# Reading a nanobody interface with a Lysobacter DUF4189 protein

The target is a DUF4189 domain-containing protein from Lysobacter, and the sequence shown may be a single domain of it. Its binding site is made mostly of loops, with a short stretch of strand and one edge of a helix.

Target sequence: MPGYGVSGGSSGAQAAPEPNWATRWGAIAIDDGSNGGSKLGRAESLGSKGKAEKAALADCRSRGGHKCTLERSYRDQCVAVVWGDTLVSSASAVNSERASQLAMQNCSSSTTNCGVYYTGCSYPELVQ

Starting nanobody: QVQLQESGGGLVQPGGSLRLSCAASGFTFSDYFMYWVRQAPGEGREWVSVIFPDGGRTYYADSVKGRFTIARDNVKNTLYLLMDSLKSDDTAVYYCAAARFDQSLPPPSVHWGQGTQVTVSS

Co-folded model of the target and the binder:
């Protein structure tokens, strides 16, 4: 965790051997299309899990979702959402390429016509 | 077995340039934030520059902005620091470091090199 360099008690940011990182959250909300068409809401790079979840749900509703539920929350990483004929798969990983690979593997093992619908990142933010 | 090996340090006159390299092995380089840290004689370590795993975002300490450029080659597993307009205040041992943020693990895994000396002197 980013706390190693911060716990040293130094008052100056320039004395730290590592950059000082703040956690950033993202979230995905989904309406699975039971009411005519699937919708995806997302939020990236927010300061708390709760803020990211609320924003993703609101984004899903603003795009026309009627029964939006949380699919995934993640921090300091990237996310991918893959849509197939019979399900939605998501995964988080250290970068978007790896997240896409994981979500695609999960989808392809379960259904057909899997494709990446969304990728996004909520990398930690440098505070100094 | 994780290894970070810096090279490219040396003696240079003020206003000169150097390129530092850090060769990485024993871990998946493209998963890691890479950064340079320096330590001047009698001082604590300070971070100098950071580059994100995909190379798309970089950060610099105020003391080096506009003069230093961080870059990475994820094919060759090598980190670089291009240093221009060097000043005597840049004299230090320069270390490369690697960190990865995982959601399932305790504090990030941080790997350090052994350092390379840069001396800026008339």
């Amino acid at each position: 965790m980013p706390g190693y360099g911060v716990s040293g008690g130094s008052s100056g940011a320039q004395a730290a051997p590592e950059p000082n990182w703040a956690t950033r959250w993202g979230a995905i909300a989904i309406d699975d299309g039971s009411n005519g068409g699937s919708k995806l809401g997302r939020a990236e790079s927010l300061g708390s899990k709760g803020k990211a979840e609320k924003a993703a749900l609101a984004d899903c509703r603003s795009r026309g979702g009627h029964k939006c539920t949380l699919e995934r929350s993640y921090r300091d990483q990237c996310v991918a959402v893959v849509w197939g004929d019979t399900l939605v798969s998501s995964a988080s990983a250290v970068n978007s390429e790896r997240a896409s690979q994981l979500a695609m593997q999960n989808c392809s093992s379960s259904t057909t016509n899997c494709g990446v619908y969304y990728t996004g990142c909520s990398y930690p933010e440098l505070v100094q | 077995q994780v290894q970070l090996q810096e090279s490219g340090g040396g003696l240079v006159q003020p206003g000169g340039s150097l390129r530092l390299s850090c060769a990485a092995s024993g871990f998946t380089f493209s998963d890691y934030f890479m950064y340079w840290v320096r330590q001047a004689p009698g001082e604590g370590r300070e971070w100098v520059s950071v580059i994100f795993p995909d190379g798309g975002r970089t950060y610099y300490a105020d003391s080096v902005k506009g003069r230093f450029t961080i870059a990475r080659d994820n094919v060759k597993n090598t980190l670089y620091l291009l240093m221009d307009s060097l000043k005597s205040d840049d004299t230090a041992v320069y270390y490369c470091a690697a960190a990865r943020f995982d959601q399932s693990l305790p504090p990030p895994s941080v790997h350090w090199g052994q350092g390379t000396q840069v001396t800026v002197s008339s």

Residues are numbered sequentially along each chain, without an antibody scheme. All structures and binding changes here are computed predictions, not experimental observations.

On the target, Pro19, Trp21, Tyr123 and Pro124 offer a patch of rings. Arg75, Asp76 and Gln77 form a polar strand, while Val94 and Asn95 lead into the helix bearing Arg98. Each candidate is built on the running best, initially the starting nanobody, and compared with it.

## The polar strand and the periphery

Q: What does p.Gln103Glu in CDR3 do?

A: Computed binding goes down. The binder's Gln103 lies against target Tyr74, Arg75 and Gln77, and hydrogen-bonds to Gln77 and Ser92. With glutamate, the nanobody cannot be placed reliably. Glutamate is similar in shape, but it lacks the amide's hydrogen-bond donor and may be repelled by target Asp76.

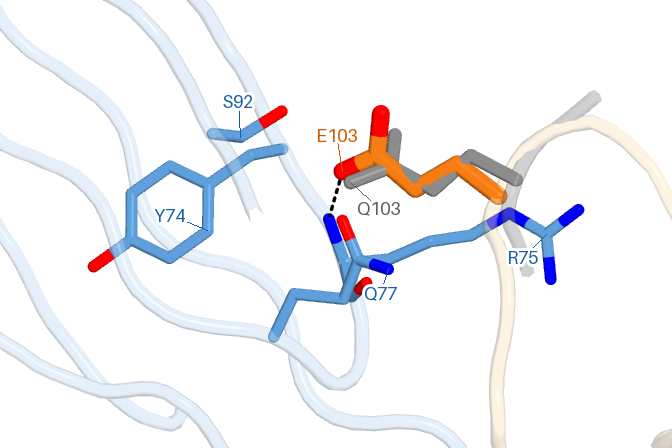
The p.Gln103Glu swap, with the old side chain in gray, the new one in orange, and target Tyr74, Arg75, Gln77 and Ser92 in blue. Throughout, dashed lines are the polar contacts of just the one model drawn; the description keeps to bonds found in a majority of the models.

Q: How does p.Tyr59Asp in CDR2 fare together with p.Asp102Gly and p.Pro106Gly in CDR3?

A: The candidate underperforms in silico, with no dependable pose. Binder Tyr59 rests on target Leu126, Asp102 only grazes target Gln77 and Val94, and Pro106 makes no lasting contact. Lost aromatic packing or a more flexible CDR3 could be responsible, but the swaps cannot be separated.

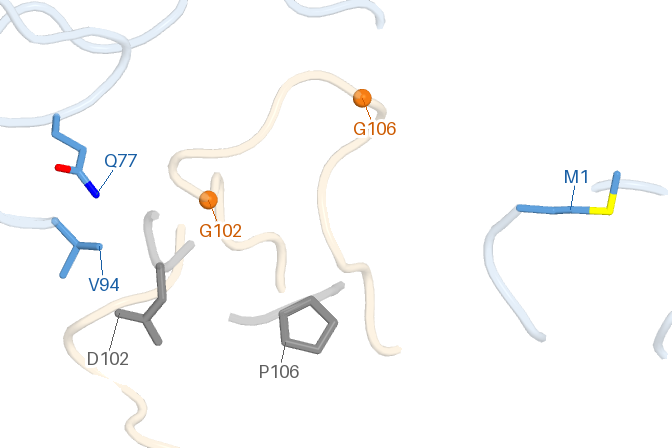
The p.Asp102Gly and p.Pro106Gly swaps with target Met1, Gln77 and Val94.

## The aromatic patch and the helix edge

Q: What follows from p.Phe52Tyr in CDR2?

A: Predicted binding is improved, and this becomes the running best. The ring keeps its contacts with target Trp21 and Tyr123, and tyrosine adds a hydrogen bond to the backbone of target Pro124. The gain probably comes from a hydroxyl that finds a partner without disturbing the packing.

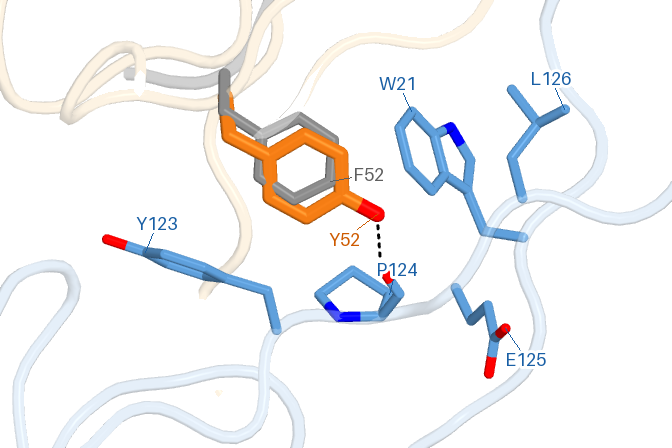
The p.Phe52Tyr swap beside target Trp21, Tyr123 and Pro124.

Q: What is the effect of p.Asp31Leu in CDR1?

A: The predicted effect is strongly negative. Binder Asp31 touches target Val94, hydrogen-bonds to Asn95 and forms a salt bridge with Arg98. Leucine's side chain can make neither polar interaction, which may be why no credible complex emerges.

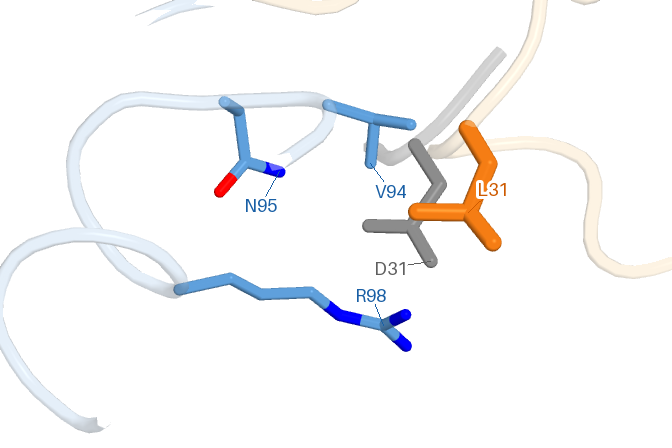
The p.Asp31Leu swap with target Val94, Asn95 and Arg98.

Q: What happens when p.Tyr35Phe in CDR1, p.Tyr52Leu in CDR2 and p.Phe101Val in CDR3 are combined?

A: Computed binding goes down sharply, and the pose becomes uncertain. In the running best, Tyr35 meets target Pro19, while Tyr52 and Phe101 both lean on target Trp21. Phe101 also contacts target Pro124 and bonds through its backbone to target Gln77. Removing the rings around Trp21 plausibly leaves gaps, though no single swap can be blamed.

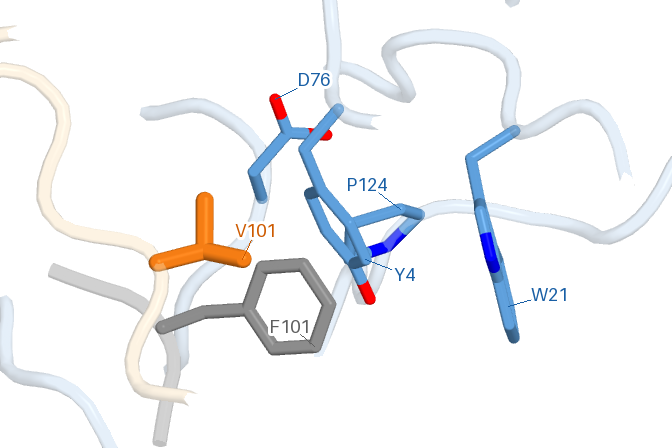
The p.Phe101Val swap with target Tyr4, Trp21, Asp76 and Pro124.

Q: How does p.Asp31Ile in CDR1 compare with the running best?

A: It is disfavored by the calculation and yields no trustworthy pose. Isoleucine could suit the nonpolar target Val94, but it cannot replace aspartate's bonds to Asn95 and Arg98, the likely source of the loss.

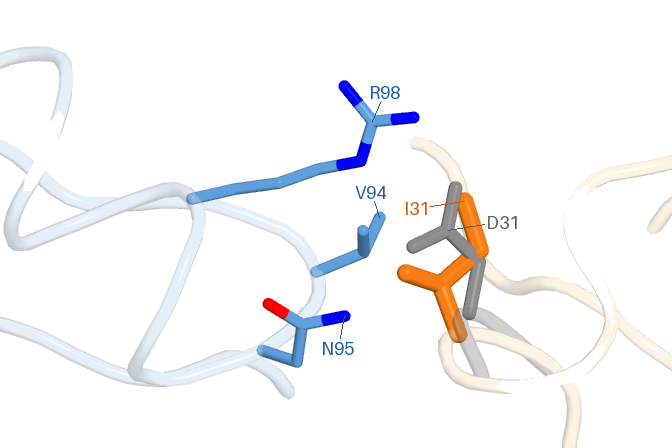
The p.Asp31Ile variant laid onto the earlier design's pose, with target Val94, Asn95 and Arg98.

Q: What does p.Tyr52Lys in CDR2 do?

A: Predicted binding is greatly reduced, and no reliable placement is found. A flexible, charged lysine seems a poor substitute for a flat ring that fits against target Trp21 and Tyr123 while presenting a hydroxyl to the Pro124 backbone.

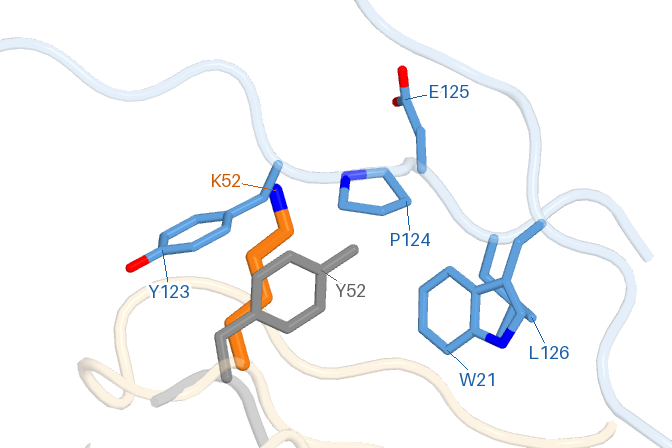
The p.Tyr52Lys swap beside target Trp21, Tyr123 and Pro124.

Q: How does p.Arg100Val in CDR3 fare?

A: It outperforms the running best in silico and is carried forward with Tyr52. Both side chains contact target Val94. Elsewhere, binder Trp47 gains contact with target Glu18, and binder Phe101 with target Asp76. A compact nonpolar residue may suit Val94 better, and removing a positive charge from the neighborhood of target Arg98 could also help.

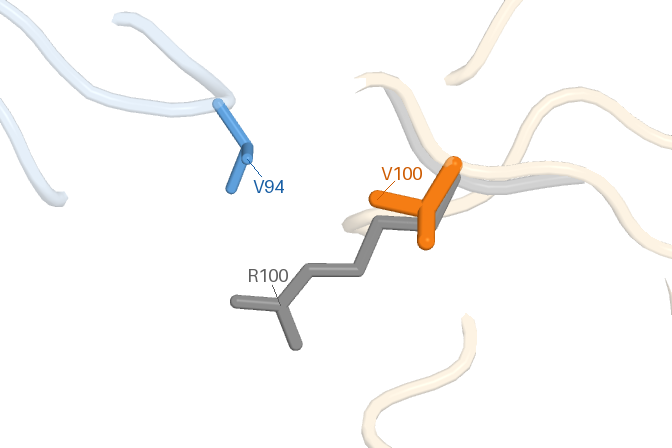
The p.Arg100Val swap next to target Val94.

Q: What follows from p.Tyr52His in CDR2?

A: The calculation strongly disfavors it. Histidine still touches target Tyr123 but loses Trp21 and the bond to Pro124. The nanobody shifts, bringing its Ser30 to target Asn95 and its Tyr59 to target Trp21, while the backbone bond between its framework Trp47 and target Ala16 breaks. Aromatic character alone appears insufficient here; ring size and polarity probably matter too.

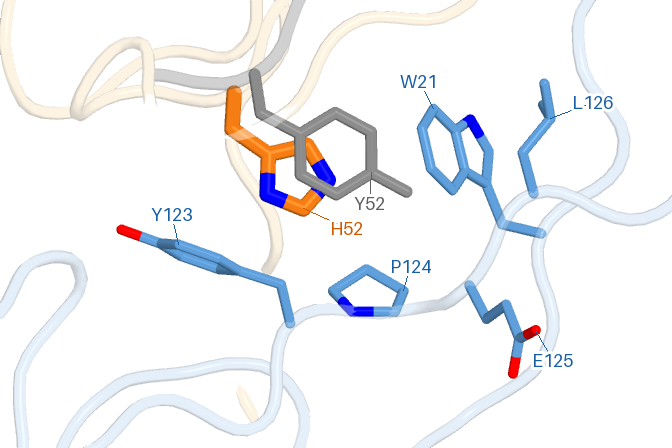
The p.Tyr52His swap beside target Trp21, Tyr123 and Pro124.

Q: What is the effect of p.Phe101Ile in CDR3?

A: Computed binding goes down. Isoleucine retains contact with target Trp21 and Pro124, but the Asp76 contact and the backbone bond to Gln77 disappear. In the altered pose, binder Gln103 gains hydrogen bonds, yet framework contacts are lost and binder Asp102 approaches the like-charged target Asp76. The phenyl ring may help hold CDR3 in position.

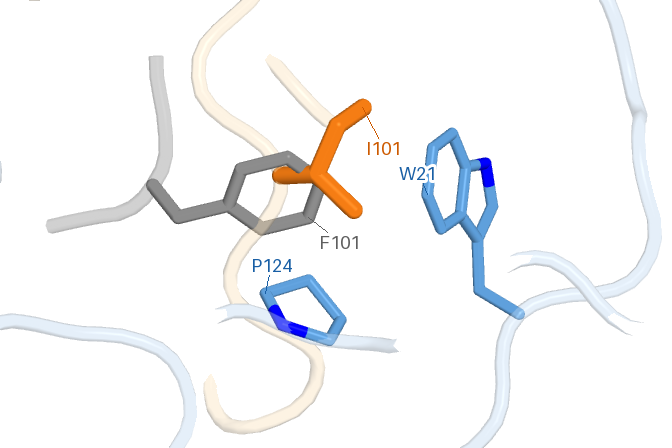
The p.Phe101Ile swap, with the old binder laid onto the new pose, near target Trp21 and Pro124.

Q: What does p.Asp31Ile in CDR1 do now that the binder carries Val100?

A: The predicted effect is strongly negative. This time a shifted pose is available: isoleucine keeps the contact with target Val94 but loses the bonds to Asn95 and Arg98. Binder Trp47 also parts from target Ala16 and Glu18. New framework contacts apparently cannot compensate, which supports a role for aspartate as a polar anchor.

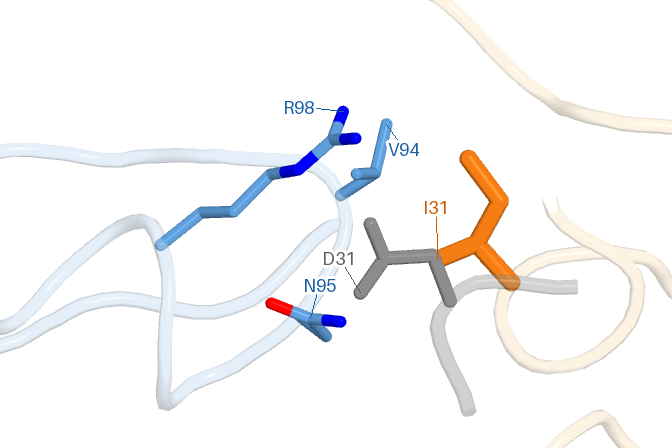
The p.Asp31Ile swap with target Val94, Asn95 and Arg98.

Q: How does p.Phe33Asn in CDR1 fare?

A: It underperforms by a wide margin in silico, leaving the pose unresolved. Binder Phe33 nestles against target Trp21, Tyr123 and Pro124. Small, polar asparagine probably cannot cover this broad, largely nonpolar surface.

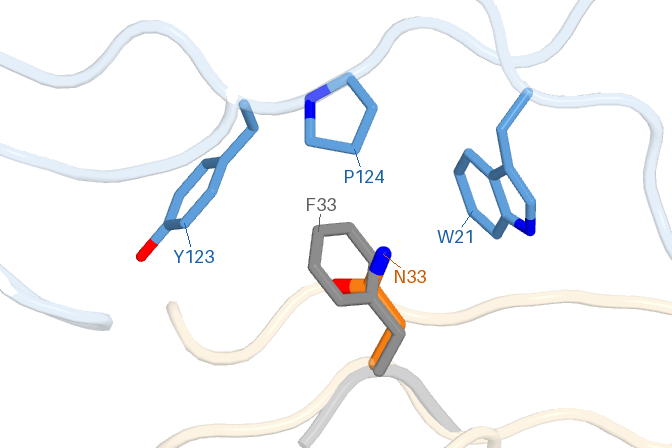
The p.Phe33Asn variant laid onto the earlier design's pose, with target Trp21, Tyr123 and Pro124.

## The rim around the aromatic patch

Q: What happens with p.Thr28Leu and p.Tyr35Ser in CDR1 plus p.Asp54Lys in CDR2?

A: Predicted binding is greatly reduced, with no convincing complex. Binder Thr28 and Asp54 only brush target Arg98 and Tyr123, respectively, whereas Tyr35 sits against target Pro19. Aromatic rings pair well with proline, so losing that ring is a plausible cause, but this candidate does not isolate it.

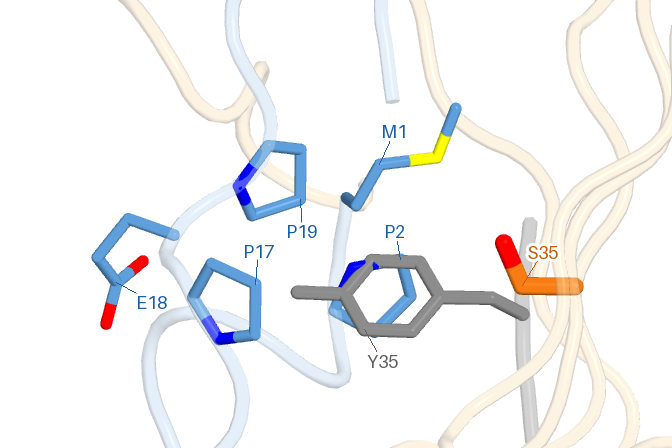
The p.Tyr35Ser swap with target Pro17, Glu18 and Pro19.

Q: What happens with p.Pro53Asn in CDR2 plus p.Ala99Gly and p.Gln103His in CDR3?

A: Computed binding goes up, and all three swaps join the running best. Asn53 keeps proline's contact with target Tyr123 and adds hydrogen bonds to that residue and to the backbone of target Val94. His103 hydrogen-bonds to target Arg75 and Asp76, giving up glutamine's link to Gln77. Binder position 99 makes no persistent contact before or after.

The pose also moves. Binder Tyr35 now hydrogen-bonds to target Trp21 and binder Arg57 forms a salt bridge with target Glu125, while Trp47 loses its bond to target Ala16 and Val50 leaves target Pro19 and Leu126. The new polar links may outweigh those losses, but the credit belongs to the combination.

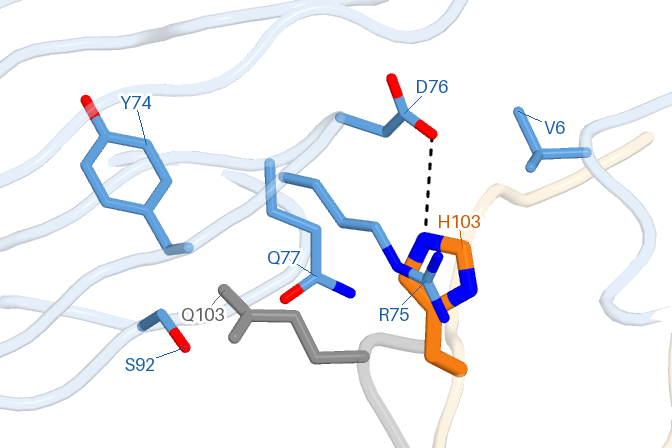
The p.Gln103His swap with target Arg75, Asp76 and Gln77.

Q: What does p.Asp102Tyr in CDR3 do?

A: It is strongly disfavored by the calculation, and the nanobody has no reliable placement. Binder Asp102 simply rests against target Val94, a contact that does not explain so large a loss. Crowding by the ring or a change in loop shape is possible.

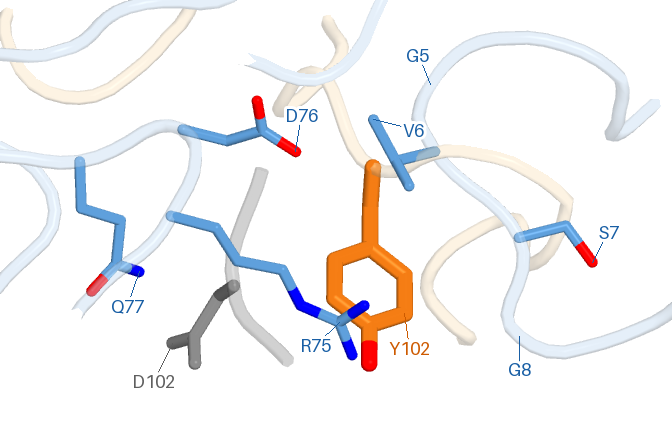
The p.Asp102Tyr variant laid onto the earlier design's pose, with target Val6, Ser7, Arg75, Asp76 and Gln77.

## The whole interface

The best design carries p.Phe52Tyr, p.Pro53Asn, p.Ala99Gly, p.Arg100Val and p.Gln103His. It far outperforms the starting nanobody in silico, and its interface is predicted with confidence.

Final sequence: QVQLQESGGGLVQPGGSLRLSCAASGFTFSDYFMYWVRQAPGEGREWVSVIYNDGGRTYYADSVKGRFTIARDNVKNTLYLLMDSLKSDDTAVYYCAAGVFDHSLPPPSVHWGQGTQVTVSS

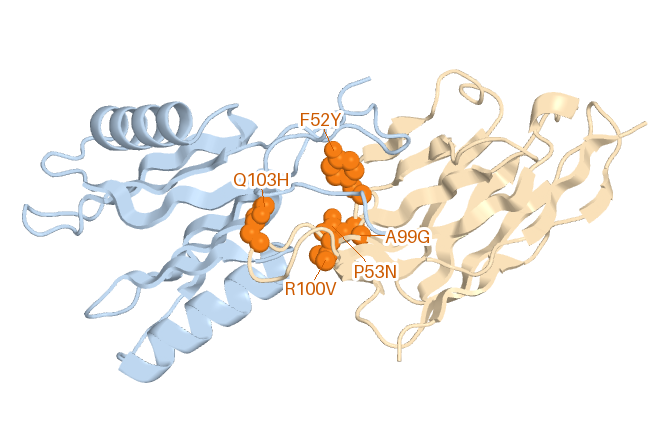
The whole final complex, with the target in pale blue, the binder in pale orange and the side chains that differ from the start as orange spheres.

The predictions favor a binder that surrounds target Trp21, Tyr123 and Pro124 with aromatic rings: Phe33, Phe101 and Tyr52, whose hydroxyl can reach the target backbone. They also favor aspartate at binder position 31, facing target Asn95 and Arg98, and valine over arginine at position 100, against target Val94. At the rim, the binder's hydrogen-bonding Asn53 and His103 are favored as a set with Gly99, while the case for keeping Tyr35 rests only on combined swaps.

By the same predictions, a design should avoid smaller or nonaromatic replacements for the central rings, nonpolar side chains at binder position 31, glutamate at 103 and tyrosine at 102.